Biochemist: The target is an OmpR/PhoB-type domain-containing protein from Acetobacteraceae: MSVMQDEIYRVGKLSLDIGRHVLSGPRGEVLLAPVPFRIMEKLMRREGVIQSQDAITQAIWSDPDDEPDDPGRVIREKISKLRGLICLIGTDGRGRVEIRNERECGYYVSVRKQG

The starting binder is a nanobody, numbered sequentially along its chain: QVQLVESGGGLVQPGGSLRLSCAASGFTFSSFSDGLMGWFRQAPGQGLEAVAAIGLRVIVKYYADSVKGRFTISRDNSKNTLYLQMNSLRAEDTAVYYCAAKTGSFSINPSLYSYWGQGTLVTVSS

Structure prediction before any mutation:
């Protein structure tokens, strides 16, 4: 009948429902489109672990024929929008989840330790 | 010609409850593939504040910090009506409440909402 387990990734007060593609936080929830979903899935699987642009690209476009000409640009655009969504549904101050960029290394998610 | 008409406002004592309704016409909730509706409020001398939002066919739900746990947004597609159940009302909830609708990406920015009701006054006072 039901799936044995629904996979949920959690970082701070955000959760990502892998089966439903829904990002949830204290202020609400939003269904993510496919590309933003793959980005958040990759980042939230391992809090604090830097994911290179190449690793994110392969997570989104496993078939090279589907890969855009400038995957870095697409990823930057979608991360900008994801940051906005996190701001809307998340919490402020201590405990806020952030998508951080480590220059020339990639992206990771972290939880703000200071209010 | 989309119309949104709010009702259910009034005077209530602190701690009381009200249920606001927003009857929509000129479209049906089930026909908006990426439609969003929300409640906004404006207290005297203040700007518009987003209170809550809900998707009509997409999974979206949002509550402002000031109302979470006290207010519940809902919709009834068969009646083409949006609701806001307001419990544990406080004096600071006094405002004109507006129902609004948009298409496209989730946002709580009032300037991105295309359709607005005329508002219903809620007064919370002893």
């Amino acid at each position: 009948m039901s799936v044995m387990q629904d996979e949920i990734y959690r970082v701070g007060k955000l959760s990502l429902d892998i089966g439903r593609h829904v990002l949830s936080g204290p202020r609400g929830e939003v269904l993510l489109a496919p590309v933003p979903f793959r980005i958040m899935e990759k980042l939230m699987r391992r809090e604090g672990v830097i994911q290179s642009q190449d690793a994110i690209t392969q997570a989104i476009w496993s078939d090279p024929d589907d890969e855009p000409d400038d995957p870095g640009r697409v990823i930057r655009e979608k991360i900008s929008k994801l940051r906005g969504l996190i701001c809307l549904i998340g919490t402020d101050g201590r405990g806020r989840v952030e998508i951080r960029n480590e220059r020339e290394c990639g992206y990771y998610v972290s939880v703000r330790k200071q209010g | 010609q989309v119309q949104l008409v709010e009702s259910g406002g009034g005077l209530v004592q602190p701690g009381g409850s009200l249920r606001l309704s927003c009857a929509a016409s000129g479209f049906t909730f089930s026909s908006f593939s990426d439609g969003l509706m929300g409640w906004f409020r404006q207290a005297p001398g203040q700007g518009l504040e987003a209170v809550a939002a809900i998707g009509l066919r997409v999974i979206v739900k949002y509550y402002a910090d000031s109302v979470k746990g006290r207010f519940t947004i809902s919709r009834d597609n068969s009646k083409n009506t949006l609701y806001l159940q307001m419990n544990s009302l406080r004096a600071e909830d006094t405002a004109v409440y507006y129902c609004a609708a948009k298409t496209g990406s989730f946002s709580i920015n009032p300037s991105l909402y295309s359709y607005w009701g005329q508002g219903t006054l809620v007064t919370v006072s002893s």

Structural biologist: All the structures and binding changes here are computed predictions, unconfirmed by measurement.

Biochemist: The first design swaps the binder's K to N at position 61, in CDR2, and F to L at position 106, in CDR3. K61 pairs backbones with target E29, and F106 rests on target V30 and L88. Do the swaps strengthen binding?

Structural biologist: No, predicted binding stays about the same, so the start remains the parent. N61 keeps the pairing and adds a hydrogen bond to E29's backbone, while L106 shifts to target L85. Binder D34 gains a salt bridge to target K81, but packing on target V22, E29 and R27 is lost, so the changes may cancel.

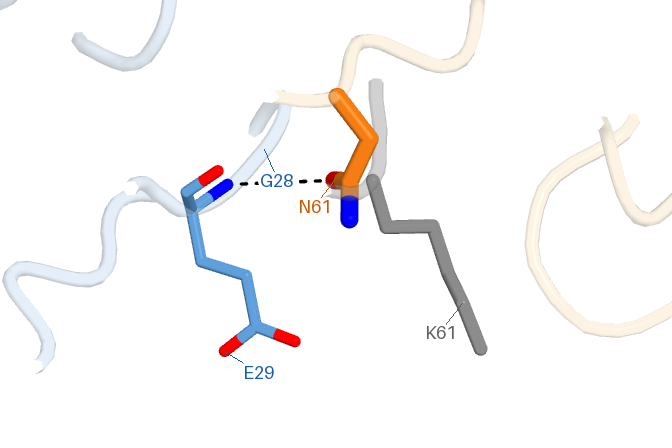
K to N at position 61 beside target G28 and E29, with the old side chain gray, the new orange and the target blue. Dashes in these pictures mark polar contacts in a single prediction; only those that persist from model to model count as bonds in the text.

Biochemist: Next come V to R at position 60 and I to Y at position 108. V60, in CDR2, grazes target E29, and I108, in CDR3, leans on target L88. I claim variant and parent bind about equally. True or false?

Structural biologist: False; predicted binding is far worse, with no reliable pose. Arginine may sit poorly near the target's nonpolar V30, or tyrosine may crowd L88.

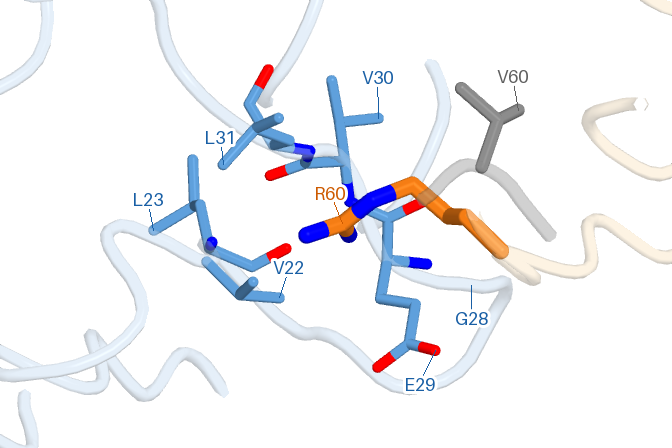
V to R at position 60, overlaid on the parent's pose near target E29, V30 and L31.

Biochemist: Take I to V at position 59 and F to N at position 106. I59, in CDR2, touches target V22 and E29 and pairs backbones with L31; F106 covers target V30 and L88. True or false: this binds less tightly.

Structural biologist: True, it is predicted to bind less tightly, and its placement is uncertain. Both swaps remove nonpolar surface, which plausibly costs packing.

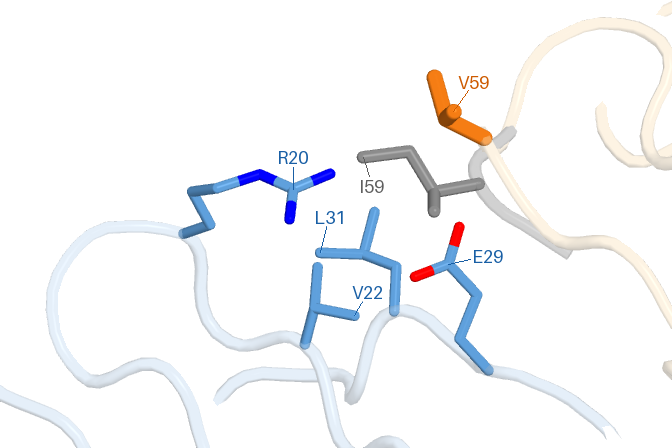
I to V at position 59, overlaid on the parent's pose near target V22, E29 and L31.

Biochemist: Evaluate I to E at position 59 with Y to N at position 62, also in CDR2. I59 lies against target V22 and E29, and Y62 against target R27. Better, worse or equivalent?

Structural biologist: A far worse binder by prediction, without a dependable pose. Glutamate may repel E29, and asparagine lacks the broad ring that can lie along an arginine.

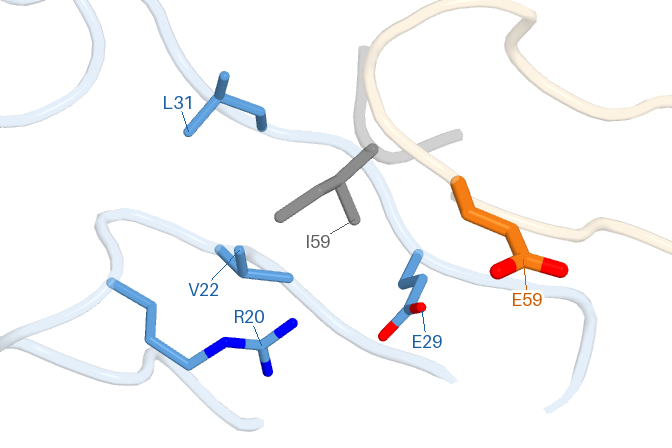
I to E at position 59, overlaid on the parent's pose near target R20, V22 and E29.

Biochemist: What about Y to W at position 62 and F to M at position 106? Y62 meets target R27, and F106 meets target V30 and L88. Does this strengthen binding?

Structural biologist: No, computed binding gets weaker, and no clear pose emerges. Both replacements can still make nonpolar contacts, so shape may matter at one or both sites.

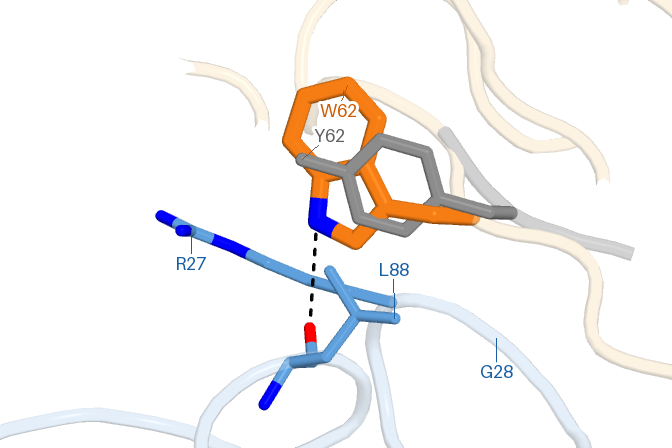
Y to W at position 62, with target R27, G28 and L88.

Biochemist: Now I to R at position 59 and I to L at position 108. The first isoleucine touches target V22 and E29, the second target L88. Is it true that variant and parent bind about equally?

Structural biologist: False; the variant is predicted to bind far worse. Without a trustworthy structure, I cannot separate the new charge at 59 from the altered branching at 108.

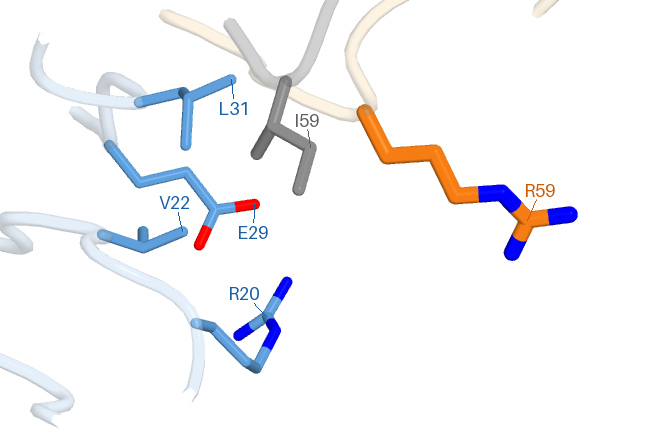
I to R at position 59, overlaid on the parent's pose near target R20, V22 and E29.

Biochemist: Another design pairs Y to D at position 62 with I to L at position 108, changing residues that touch target R27 and L88, respectively. True or false: it binds less tightly.

Structural biologist: True, far less tightly in the prediction, with no settled pose. Aspartate could in principle attract R27, but that apparently cannot offset losing the ring, reshaping 108, or both.

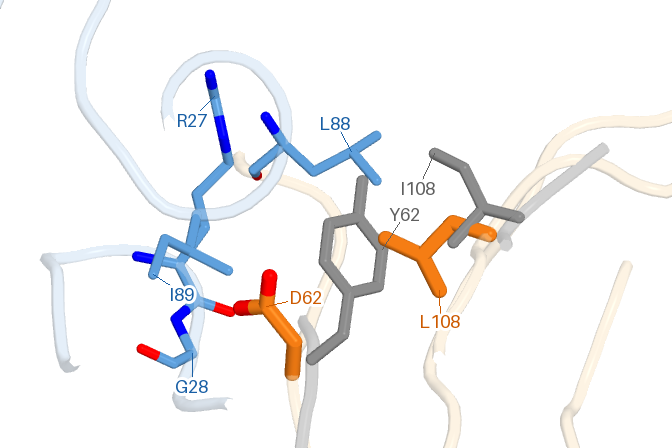
Y to D at position 62 and I to L at position 108, overlaid on the parent's pose near target R27 and L88.

Biochemist: How would you rate K to E at position 61 with Y to Q at position 62? K61 bonds to the backbone of target E29, and Y62 lies along target R27.

Structural biologist: Far worse in predicted binding, and the contacts are unresolved. Reversing the charge beside E29 may cause repulsion, while glutamine gives up aromatic packing.

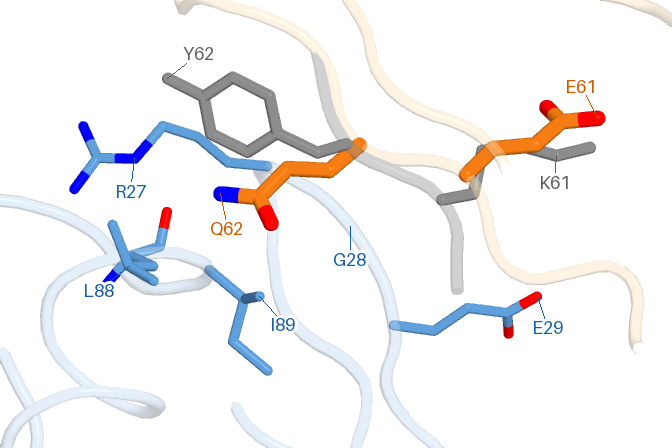
K to E at position 61 and Y to Q at position 62, overlaid on the parent's pose near target R27 and E29.

Biochemist: Consider K to Y at position 61 and F to D at position 106. K61 pairs with target E29, while F106 sits on target V30 and L88. Does binding strengthen?

Structural biologist: No, it is expected to weaken greatly, and the binder cannot be placed reliably. Pressing aspartate's charge against nonpolar side chains is probably costly, though the tyrosine may contribute.

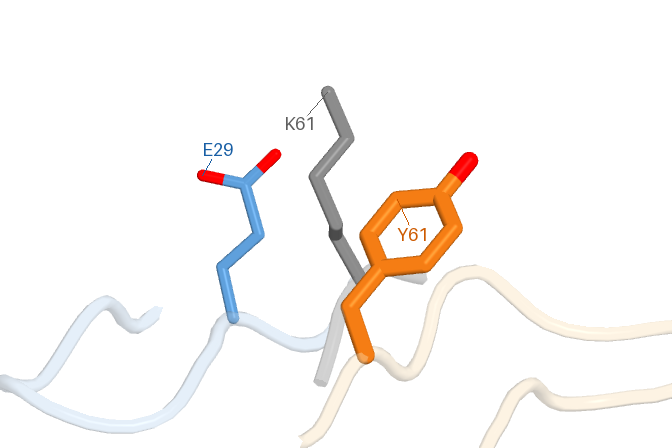
K to Y at position 61, with target E29.

Biochemist: Next are I to L at position 59, which contacts target V22 and E29, and I to G at position 108, which contacts target L88. My claim is that binding is about equal. True or false?

Structural biologist: False; modelled binding is far worse, with no convincing pose. Glycine removes a packing side chain and may loosen CDR3, though leucine's share is unknown.

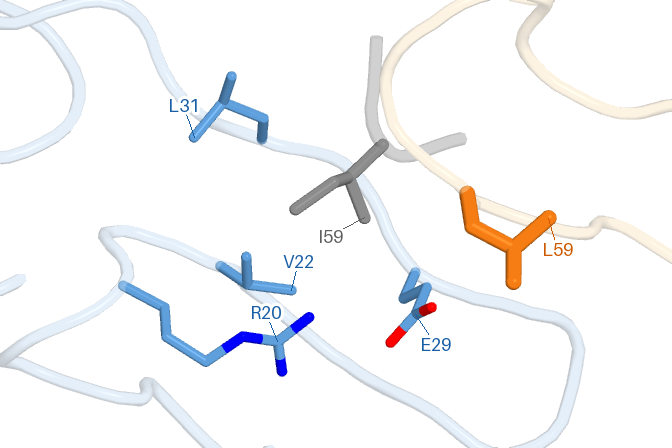
I to L at position 59, overlaid on the parent's pose near target V22, E29 and L31.

Biochemist: Take I to F at position 59 and Y to K at position 62. I59 touches target V22 and E29, and Y62 target R27. True or false: the variant binds less tightly.

Structural biologist: True, by a wide predicted margin. The pose is uncertain, but lysine could repel R27, and phenylalanine may fit differently from isoleucine.

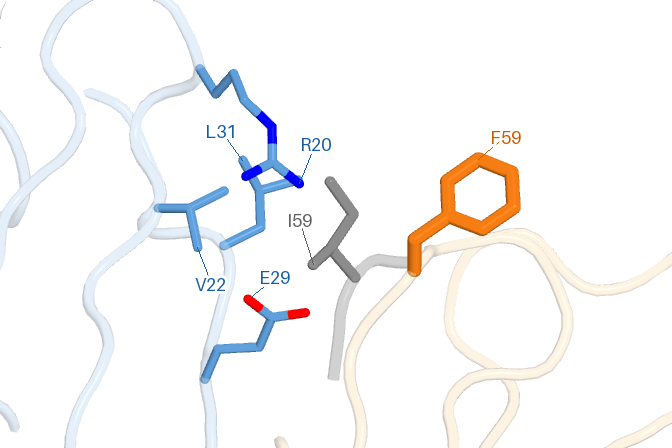
I to F at position 59, overlaid on the parent's pose near target V22, E29 and L31.

Biochemist: Evaluate I to E at position 59 with I to V at position 108. The former isoleucine rests on target V22 and E29, the latter on target L88.

Structural biologist: A far worse binder as computed, with no credible pose, so the start is still the parent. An acid beside E29 is again a suspect, and the shorter valine may reach L88 less well.

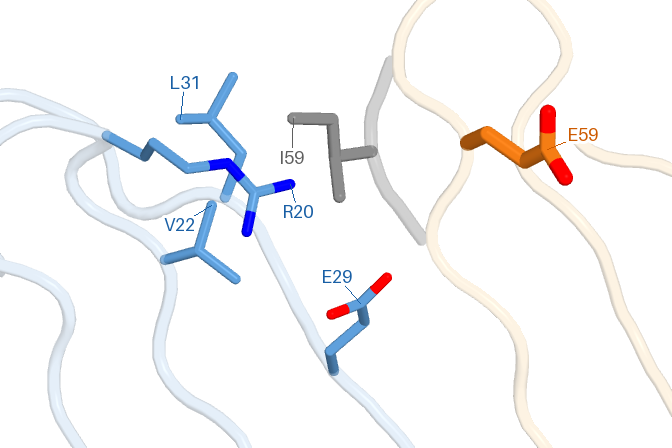
I to E at position 59, overlaid on the parent's pose near target V22, E29 and L31.

Biochemist: Now I to W at position 59 and K to R at position 61. The old residues pair backbones with target L31 and E29, respectively, and I59 also touches V22 and E29. Do these swaps strengthen binding?

Structural biologist: Yes, predicted binding is far stronger, and this becomes the parent. Both backbone pairings persist, and R61 adds a salt bridge to E29. In CDR1, binder D34 gains packing and a salt bridge with target K81, and binder L36 meets target L88. Framework D65 loses its hold on target R27 but escapes the like charge of target D92. W59 shows no packing of its own, so better charge pairing may explain the gain, though neither swap is isolated.

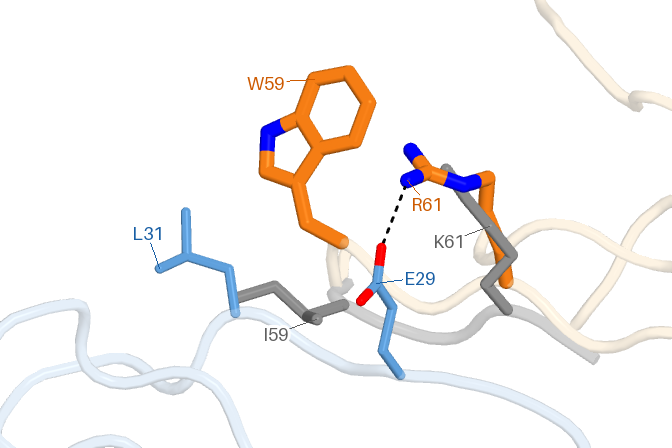
I to W at position 59 and K to R at position 61 near target E29 and L31, with the old binder overlaid on the new pose.

Biochemist: From that parent come L to I at position 36 and W to L at position 59. L36 touches target L88, and W59 pairs backbones with target L31. Suppose I claim about equal binding?

Structural biologist: False; it is predicted to be far worse, with no secure pose. Isoleucine branches nearer the backbone and may fit L88 poorly, or losing tryptophan's bulk may unsettle CDR2.

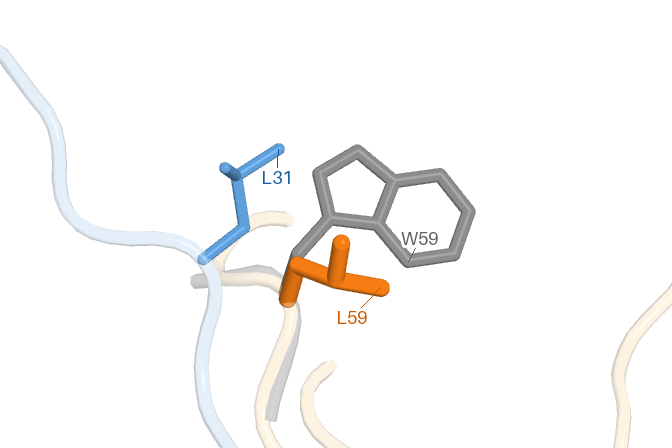
W to L at position 59, overlaid on the parent's pose near target L31.

Biochemist: Then V to E at position 58 and W to R at position 59, both in CDR2. V58 rests on target L85, and W59 bonds to target L31's backbone. True or false: this binds less tightly.

Structural biologist: False; it is predicted to bind more tightly and becomes the parent. E58 lies against target K81 and forms a salt bridge with it, while R59 keeps the backbone bond and adds packing on L31. Binder F106 now touches K81, and binder D34 loses its packing there but keeps its bridge. Both swaps plausibly help. Arginine at 59 also appeared in a much poorer design, so its effect probably depends on the accompanying residues.

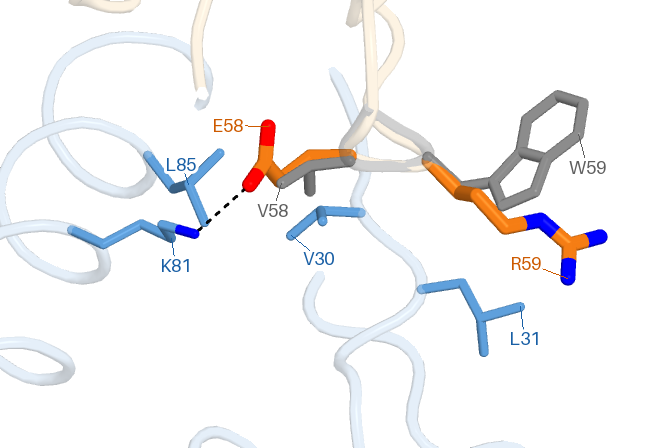
V to E at position 58 and W to R at position 59, with target V30, L31, K81 and L85.

Biochemist: Evaluate R to K at position 59 with F to N at position 106. R59 holds target L31, and F106 spans K81, G84, L85 and L88 on the target's helix.

Structural biologist: A far worse binder in the prediction, lacking a reliable pose. Lysine preserves the charge, so I suspect the loss of the ring on that largely nonpolar surface, but cannot exclude either swap.

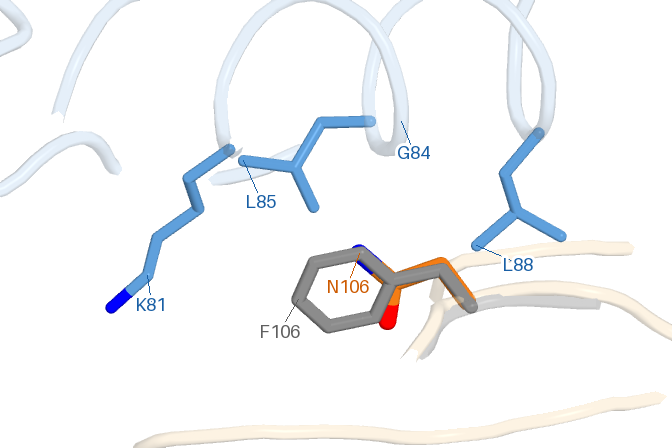
F to N at position 106, overlaid on the parent's pose near target K81, G84, L85 and L88.

Biochemist: What about R to I at position 59 and F to Y at position 106? Again, R59 contacts target L31, and F106 the helix from K81 to L88. Is binding strengthened?

Structural biologist: No, modelled binding gets weaker. I59 keeps both the backbone bond and the packing with L31. Y106 retains target G84, L85 and L88 but loses K81, and binder V60 parts from L88. The added hydroxyl may disturb the fit, or arginine's charge may be missed.

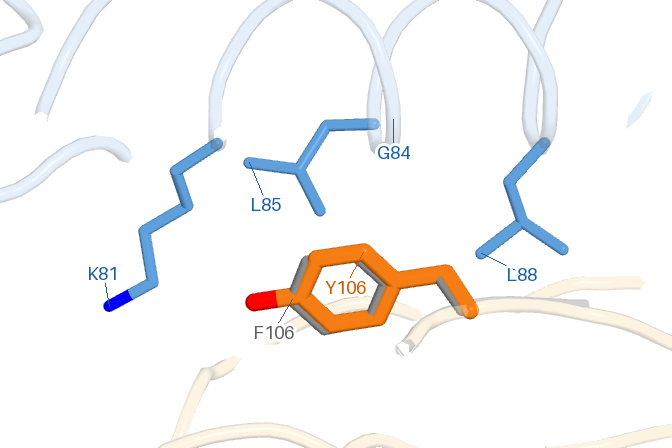
F to Y at position 106, with target K81, G84, L85 and L88.

Biochemist: In CDR1, take D to L at position 34 and L to Y at position 36. D34 forms a salt bridge with target K81, and L36 touches target L88. True or false: variant and parent bind about equally.

Structural biologist: False; predicted binding is far worse, and the pose is unresolved. Leucine cannot form that salt bridge, and tyrosine may be too bulky beside L88.

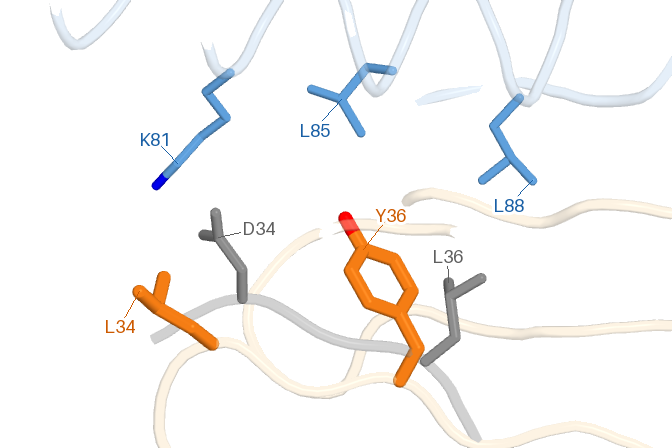
D to L at position 34 and L to Y at position 36, overlaid on the parent's pose near target K81, L85 and L88.

Biochemist: Which design comes out best?

Structural biologist: The one carrying V to E at position 58, I to R at position 59 and K to R at position 61, predicted to bind far better than the start, with a confidently modelled interface: QVQLVESGGGLVQPGGSLRLSCAASGFTFSSFSDGLMGWFRQAPGQGLEAVAAIGLRERVRYYADSVKGRFTISRDNSKNTLYLQMNSLRAEDTAVYYCAAKTGSFSINPSLYSYWGQGTLVTVSS

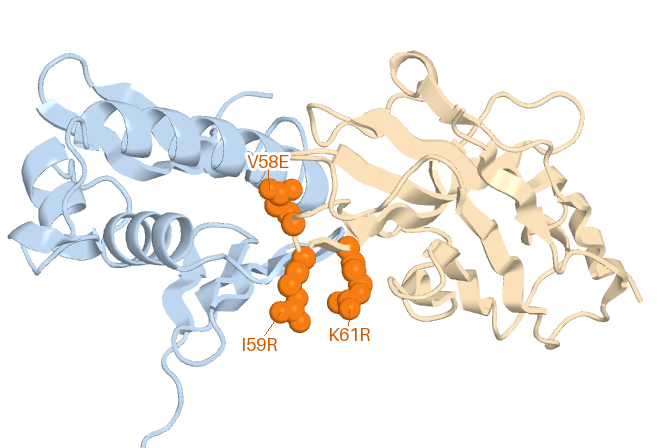
The whole final complex, with the target pale blue, the binder pale orange and side chains differing from the start as orange spheres.

Biochemist: So what does this target want from a binder?

Structural biologist: The predictions favor backbone pairing from binder R59, R61 and Y63 to target L31, E29 and R27, with binder K68 bonding to the backbone of target P26. Arginine suits 59 and 61 in this setting, although R61's salt bridge is absent from the final model. They also favor acids at binder 34 and 58 to meet target K81.

The target's nonpolar patch appears to want close-fitting hydrophobic partners: binder L36 on L88, V60 on V30, L85 and L88, Y62's ring against R27 and L88, and F106 across the helix, where leucine is tolerated in one design.

Because the swaps come in pairs, the warnings are tentative. The predictions disfavor acids at binder 59 or 61 near target E29, small polar residues at 106, and replacing Y62. They also favor keeping binder I108, although the final contacts do not explain why.